Reshaping a minibinder against a bacterial carbonic anhydrase domain

A leucine sits on a greasy loop of the target, with a serine on one side and another leucine on the other. That loop and several neighbouring helices formed the binding site on a bacterial protein, the limiting CO2-inducible protein B/C beta carbonic anhydrase domain-containing protein. All structures and outcomes here were predicted by a model, and experiments might disagree.

Target sequence: MKNSYLETIREYYPNANYSEILEKEVIAYLEHIGFNPDKVMTANSICSDDINAMQFPISDSGLLGPFYLGGLDGFPFTGLTGVQAFAHHMPEEGALLIYYGPHIGITEEGEIGKVVRDGQDHESNCCGAAQAALAKINDQPQELSLLDYQEDTIVQLFQKNKIRIEDEPYPIQEATEVMFEAIQERIHLLITKSKDEFVGKYLILIGSIFINVDEGAASCIAYKEFQTTNLYTNEVTDHLEGFVTYLAKNNLG

Starting binder, 91 residues: SSLREKIAEQLDELSGGNPALALEIAMDAYDVMEFAGFSEAAIEAMREVVLELADEVDEDDFEENFGDPEFLERYMESFKEYIEELKELAS

Backbone model:
Amino acid sequence: MKNSYLETIREYYPNANYSEILEKEVIAYLEHIGFNPDKVMTANSICSDDINAMQFPISDSGLLGPFYLGGLDGFPFTGLTGVQAFAHHMPEEGALLIYYGPHIGITEEGEIGKVVRDGQDHESNCCGAAQAALAKINDQPQELSLLDYQEDTIVQLFQKNKIRIEDEPYPIQEATEVMFEAIQERIHLLITKSKDEFVGKYLILIGSIFINVDEGAASCIAYKEFQTTNLYTNEVTDHLEGFVTYLAKNNLG
Amino acid sequence: SSLREKIAEQLDELSGGNPALALEIAMDAYDVMEFAGFSEAAIEAMREVVLELADEVDEDDFEENFGDPEFLERYMESFKEYIEELKELAS
Repeated sequence: MKNSYLETIREYYPNANYSEILEKEVIAYLEHIGFNPDKVMTANSICSDDINAMQFPISDSGLLGPFYLGGLDGFPFTGLTGVQAFAHHMPEEGALLIYYGPHIGITEEGEIGKVVRDGQDHESNCCGAAQAALAKINDQPQELSLLDYQEDTIVQLFQKNKIRIEDEPYPIQEATEVMFEAIQERIHLLITKSKDEFVGKYLILIGSIFINVDEGAASCIAYKEFQTTNLYTNEVTDHLEGFVTYLAKNNLG
Repeated sequence: SSLREKIAEQLDELSGGNPALALEIAMDAYDVMEFAGFSEAAIEAMREVVLELADEVDEDDFEENFGDPEFLERYMESFKEYIEELKELAS
């Protein structure tokens, strides 16, 4: 084994970096562009898989919150009521930050869609819900069941994108991209429908792929969106390139 | 339809017979189903269930969960607009 774990991850996600570094630098970058961290409230739409609580302890960020919006693989199943409740807790003249995205395991040996969890001597699927949905991608269209509707929704999203997913060398990686896009689209839709409920000045959206790793290793994040909206003017600013440049100048890229 | 009846039975089970909770579950699921692009038959069945529940639930059923009369009033305005949109889709 000649590659570091990070180098192995970067074969799939070239812009991935250690989550601890990126989370700290997000706060530093927010200060750099003029935000007061004491007036930033957070919410997340991240899969409830226990591995994420251990590897991405976002609640320890030093920001206010968090509120939890997500369900299986990070899709925001809480809907309008959840977003509206979050919007009402915004600091006055402050900002709401939504962290969101799906997750995917990558083993030290370079297998994507799997991870060796704490206390296990073998790999298991990660995201498990996404892998289960991928296994059903060629099944008949799902009949809706409210008892399993989160998983049925993921199956539906993958079946709608079947050709795209199956045309890739690593279908679980492309399925994770489909999930990111679905989560992103859903969050933007929910924000639009809830516009009048936001009481603060700014909305900050940070979209990522959360990369789970084997027990004892450092988890990673690959950022895909960093956007602010001034809620008083509706001005939208894309900060992703600026953040990447900021990291490179600090020798963290 | 048998799909509509299956959904209604599952909602009764999930809500413990609470009509406001059943309606909230149904509305959230319908909204996600429409977003995810479920079949027209599934979306129509879910819409019918939401509209039936909306006729059974009134402001008193929501009042227990709101401490602020102004917030309750705005919620009911938004809810009524949403139900009217669903009725138009059903027609």

Each design was made from the best binder so far, called the incumbent, and compared with it. All replacements were in the binder, and target residues are labelled as such.

1. F35Q replaced a helix 2 phenylalanine that lay against target F75, A182, E185 and R186. The resulting binder was predicted to be about as tight as the incumbent, which stayed. Glutamine touched only target R186 but hydrogen-bonded to it, perhaps offsetting the lost nonpolar contact.

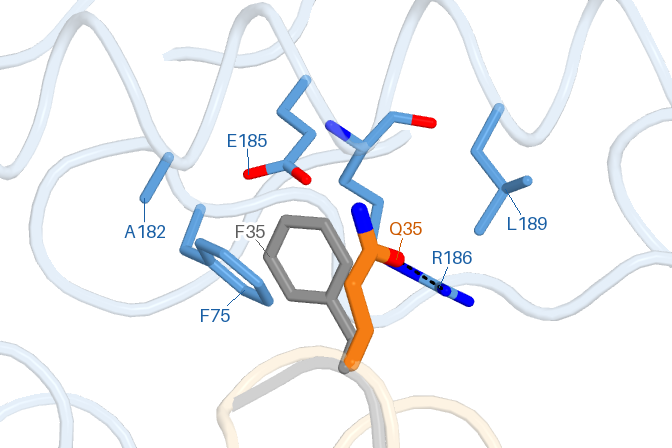
F35Q beside target F75, A182, E185 and R186, with the old side chain gray, the new one orange and target residues blue. Each close-up shows one of several predicted models, with close polar atoms joined by dashes; the text counts only contacts that most of the models share.

2. M33F changed a helix 2 methionine that touched target L144. Scoring suggested better binding, and this design became the incumbent. The ring kept target L144 and also reached L146 and Y149, probably filling the hydrophobic surface beside the loop more completely.

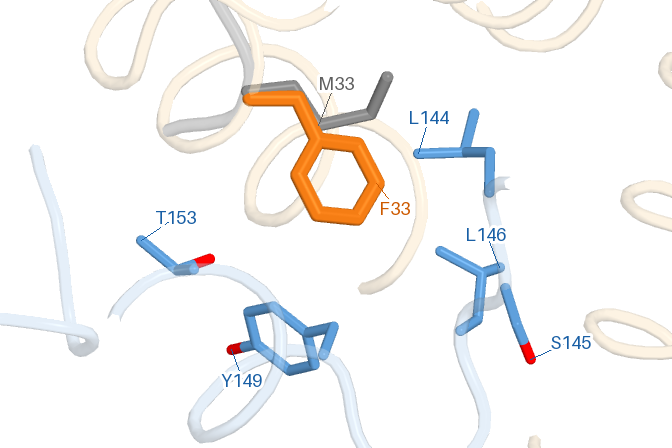
M33F with target L144, L146 and Y149.

3. D31A removed a helix 2 aspartate that formed salt bridges with target R186 and K193. In this variant the modelled interaction was weakened, and the replacement was dropped. Alanine only grazed target R186, so the likely cost was the lost pairing with a basic patch.

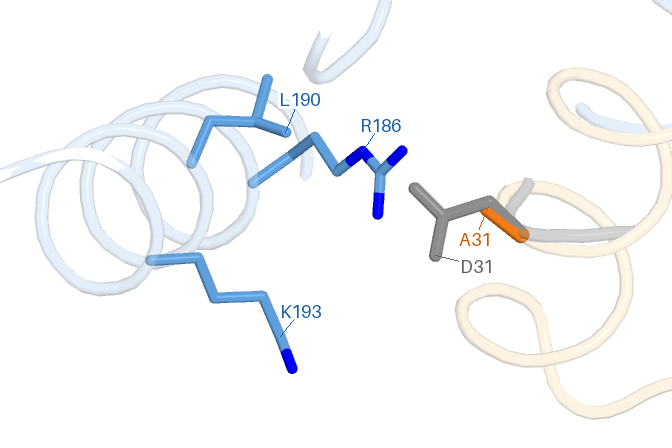
D31A facing target R186 and K193.

4. K6L replaced a helix 1 lysine that paired with target E143, hydrogen-bonded to the target's L144 backbone and lay along its S145. The result was a looser predicted binder and was set aside. Leucine made no lasting contact, and binder I7, Q10 and F38 each lost a contact with the loop. The lysine's long, charged side chain apparently helped secure this edge.

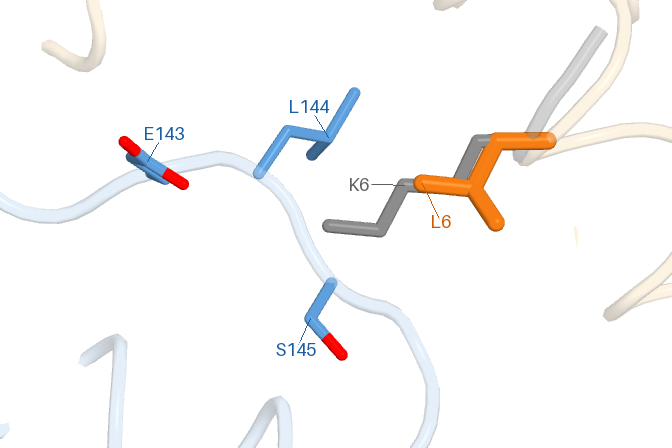
K6L next to target E143, L144 and S145.

5. A41E altered a helix 3 alanine with no persistent target contact. Scoring suggested essentially unchanged binding, so the incumbent stood. Glutamate also stayed clear of the target, which probably explains why the added charge mattered little.

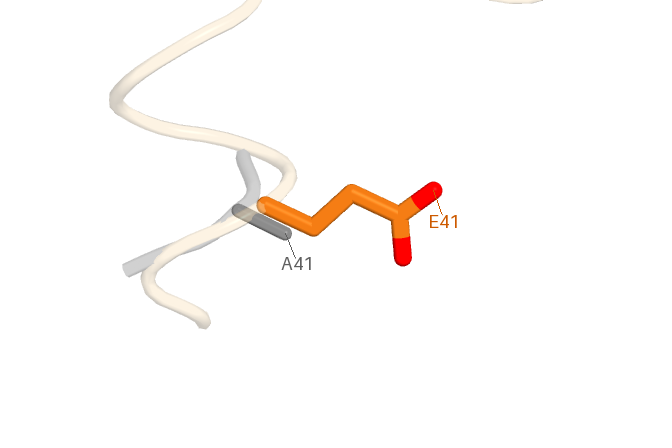
A41E, with no target residue near enough to draw.

6. D31H+F71L replaced the aspartate paired with target R186 and K193, and a helix 5 phenylalanine resting on target A85. The computed interaction was weakened, and neither replacement was kept. Histidine only brushed target R186, and leucine skimmed target H88 and H89. Losing the salt bridges could account for this, as with D31A, though F71L was never tested alone.

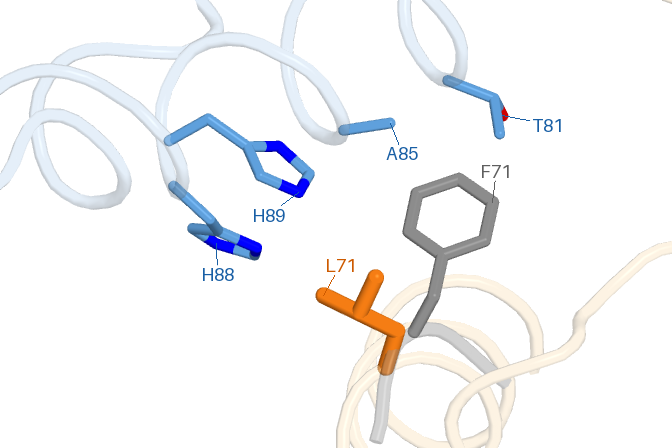
F71L near target A85, H88 and H89.

7. K6P+A42L changed the lysine bound to target E143, L144 and S145, and a helix 3 alanine touching target L144. This binder was predicted to be looser than the incumbent and was discarded. Leucine kept the alanine's contact, but proline lost the lysine's and may also have strained helix 1. The earlier K6L result made position 6 the likelier cause.

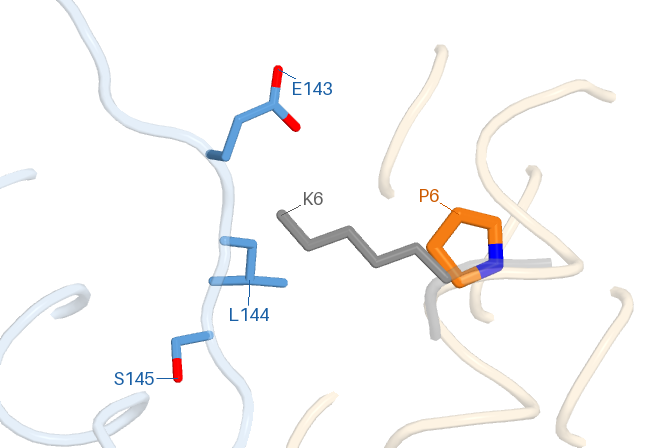
K6P beside target E143, L144 and S145.

8. L14R+A36H replaced a helix 1 leucine against target L146 and a helix 2 alanine against target L157. Scoring suggested far poorer binding, and the incumbent remained. The model could not place this binder reliably, so its contacts were unknown. A charge facing leucine or a ring crowding the alanine's space could each have been responsible.

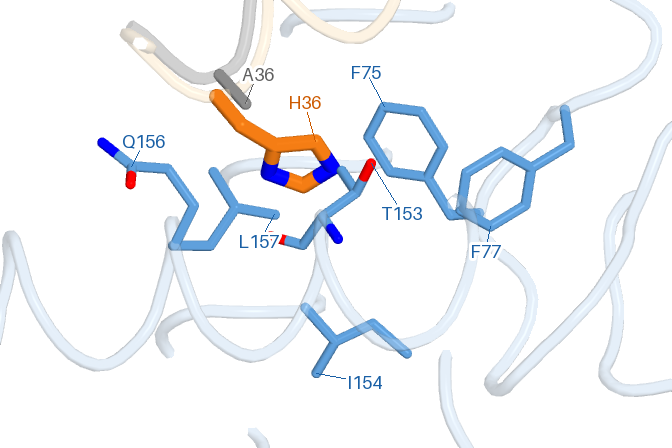
A36H laid onto the earlier design's pose, among target F75, F77, T153, Q156 and L157.

9. F71K exchanged the phenylalanine resting on target A85. The predicted interaction was preserved, and the incumbent was retained. Lysine found no stable partner on the target, suggesting that the ring had contributed little.

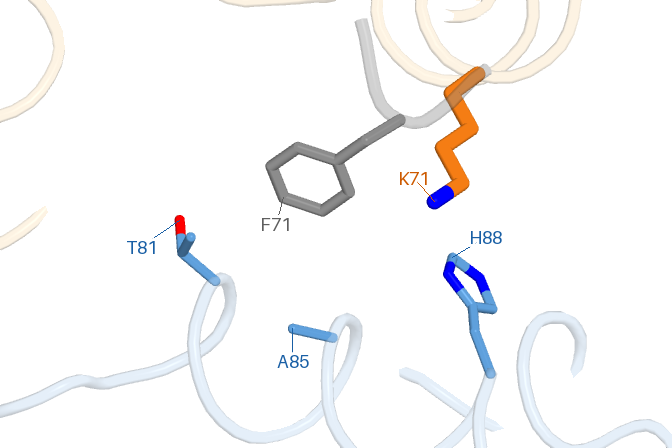
F71K near target T81, A85 and H88.

10. K6L+M46L combined replacement of the loop-binding lysine with that of a helix 3 methionine touching target L144 and L146. The outcome was a looser predicted binder, which was not carried forward. Binder L6 only grazed target L144, while L46 made no sustained contact. Since K6L had been unfavorable alone, any separate cost of M46L was unclear.

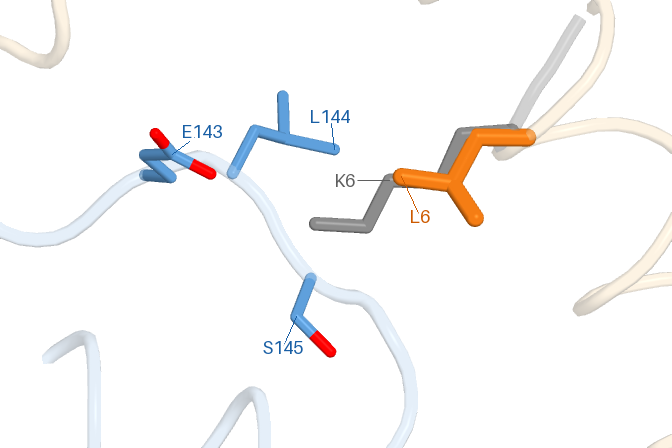
K6L alongside target E143, L144 and S145.

11. F38L+R74K changed a loop phenylalanine lying against target L144, T153 and Q156, and a helix 5 arginine against target H88. Scoring suggested much poorer binding, and both replacements were dropped. No trustworthy bound arrangement emerged. Losing the broad aromatic face was a plausible cause, but the pair could not separate the two effects.

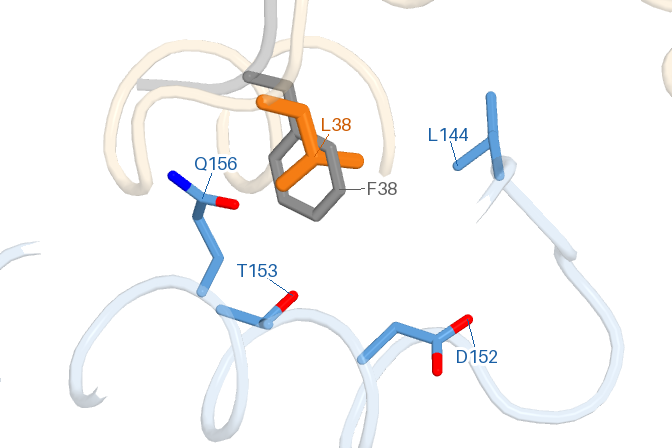
F38L with target L144, D152, T153 and Q156.

12. A42D replaced the helix 3 alanine touching target L144. In this variant the modelled interaction was strengthened, making it the new incumbent, with M33F retained. Aspartate touched the same leucine. Binder A36 gained contact with target Q156, but that had also happened in poorer designs, so the contacts did not explain the gain.

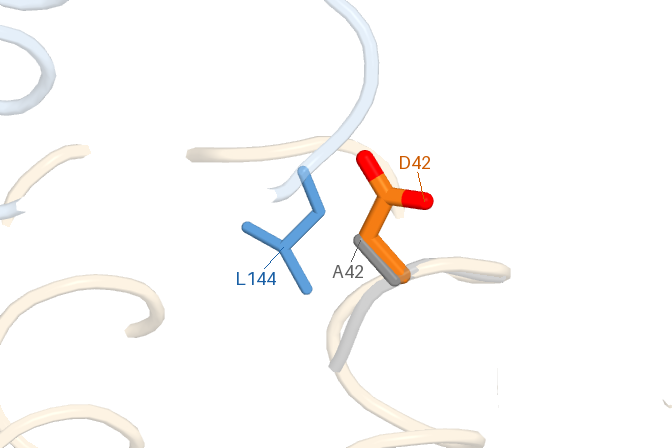
A42D next to target L144.

13. L14M changed the helix 1 leucine against target L146. The binder was predicted to be about as tight as the incumbent, which stayed. Methionine preserved the contact, suggesting that either hydrophobic side chain could serve.

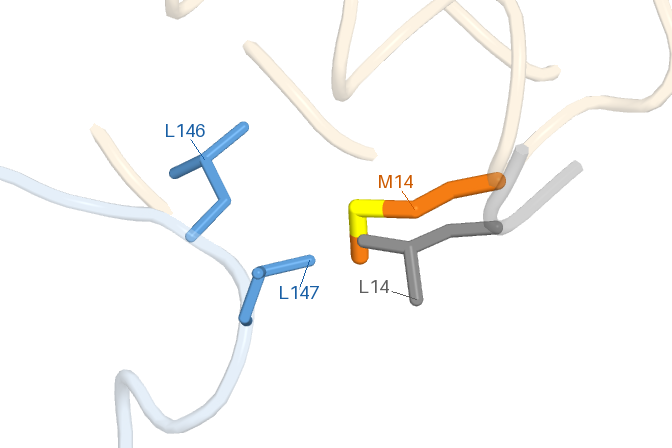
L14M beside target L146 and L147.

14. R74Y replaced an arginine that now lay against target H88, hydrogen-bonded to it and formed a salt bridge with target E197. Scoring suggested little change in binding, and arginine was kept. Tyrosine still touched target H88 but made neither polar bond. Those bonds may have been worth little, or were offset as binder F35 and Y75 reached target L189 and T81, respectively.

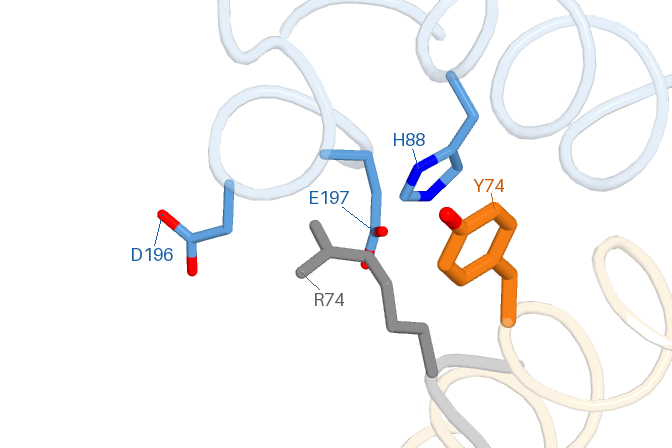
R74Y near target H88 and E197.

15. F38I+R74Q changed the phenylalanine spanning target L144, T153 and Q156, and the arginine engaging target H88 and E197. The predicted interaction was weakened, and the design was set aside. Isoleucine kept only target Q156, while glutamine still bonded to target H88. Because position 74 had tolerated tyrosine, the lost ring at 38 was the likelier cause.

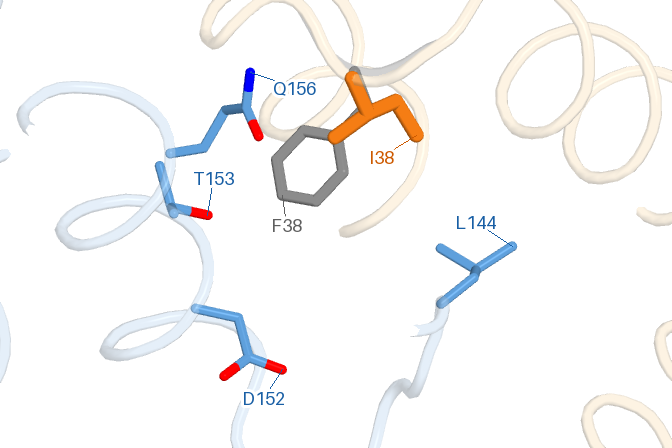
F38I with target L144, T153 and Q156.

16. Q10E+V32A altered helices 1 and 2. The glutamine had hydrogen-bonded to target S145 and the L146 backbone and touched target L146 and L147; the valine had touched target F75, F77 and T153. This binder was predicted to be tighter and became the incumbent. Glutamate kept both hydrogen bonds, possibly strengthening them with its charge. Alanine touched only target F77 and may have let helix 2 settle differently, as binder F38 gained target D152 and lost target L144. Binder D31 also lost its salt bridge to target K193. Neither replacement could be credited alone.

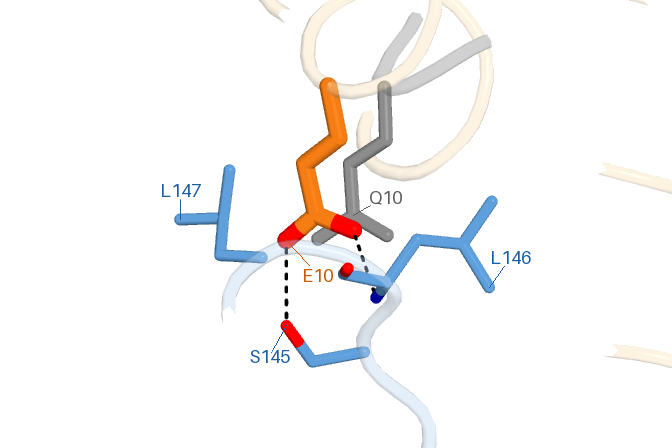
Q10E against target S145, L146 and L147.

17. R74H replaced the arginine that touched and hydrogen-bonded to target H88. Scoring suggested much the same binding, so the incumbent stood. Histidine made only glancing contact with target H88 and E197, while binder D68 gained a hydrogen bond to target H88. As with tyrosine, this edge seemed able to adapt.

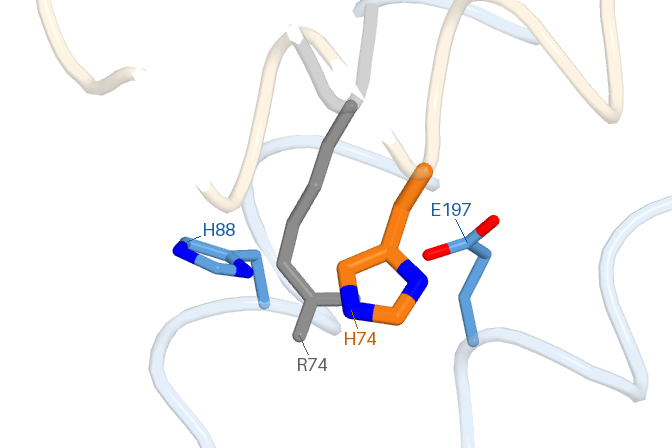
R74H near target H88 and E197.

The best design was that of step 16, carrying Q10E+V32A+M33F+A42D. It was predicted to bind far better than the start, with a confidently modelled interface.

Final binder: SSLREKIAEELDELSGGNPALALEIAMDAYDAFEFAGFSEADIEAMREVVLELADEVDEDDFEENFGDPEFLERYMESFKEYIEELKELAS

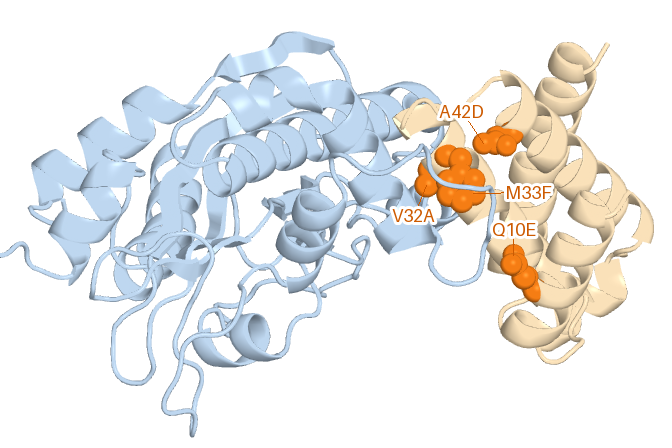
The final complex, with the target pale blue, the binder pale orange and side chains differing from the start as orange spheres.

The predictions favored hydrophobic cover for the target's L144, L146 and L147, supplied by binder L3, I7, L11, L14, M46 and especially an aromatic ring at 33, which also reached target Y149. They favored polar partners for the same loop: lysine at 6, which in the end bonded to the target's L144 backbone, and glutamate at 10, bonded to its S145 and the L146 backbone. Along the target's helix bearing D152 to K160, the best design used phenylalanine at 38, alanine at 36 and backbone hydrogen bonds from 36 and 37. Alanine at 32 was favored together with E10, and aspartate at 42 for no evident reason.

The predictions argued against leucine or proline at 6, against aliphatic substitutes for binder F38, and against L14R+A36H, although only K6L among these was tested alone. Removing the acid at 31 was also unfavorable when tried, though its salt bridges did not persist in the final model. Binder positions 35, 41, 71 and 74 each tolerated quite different side chains without a predicted gain.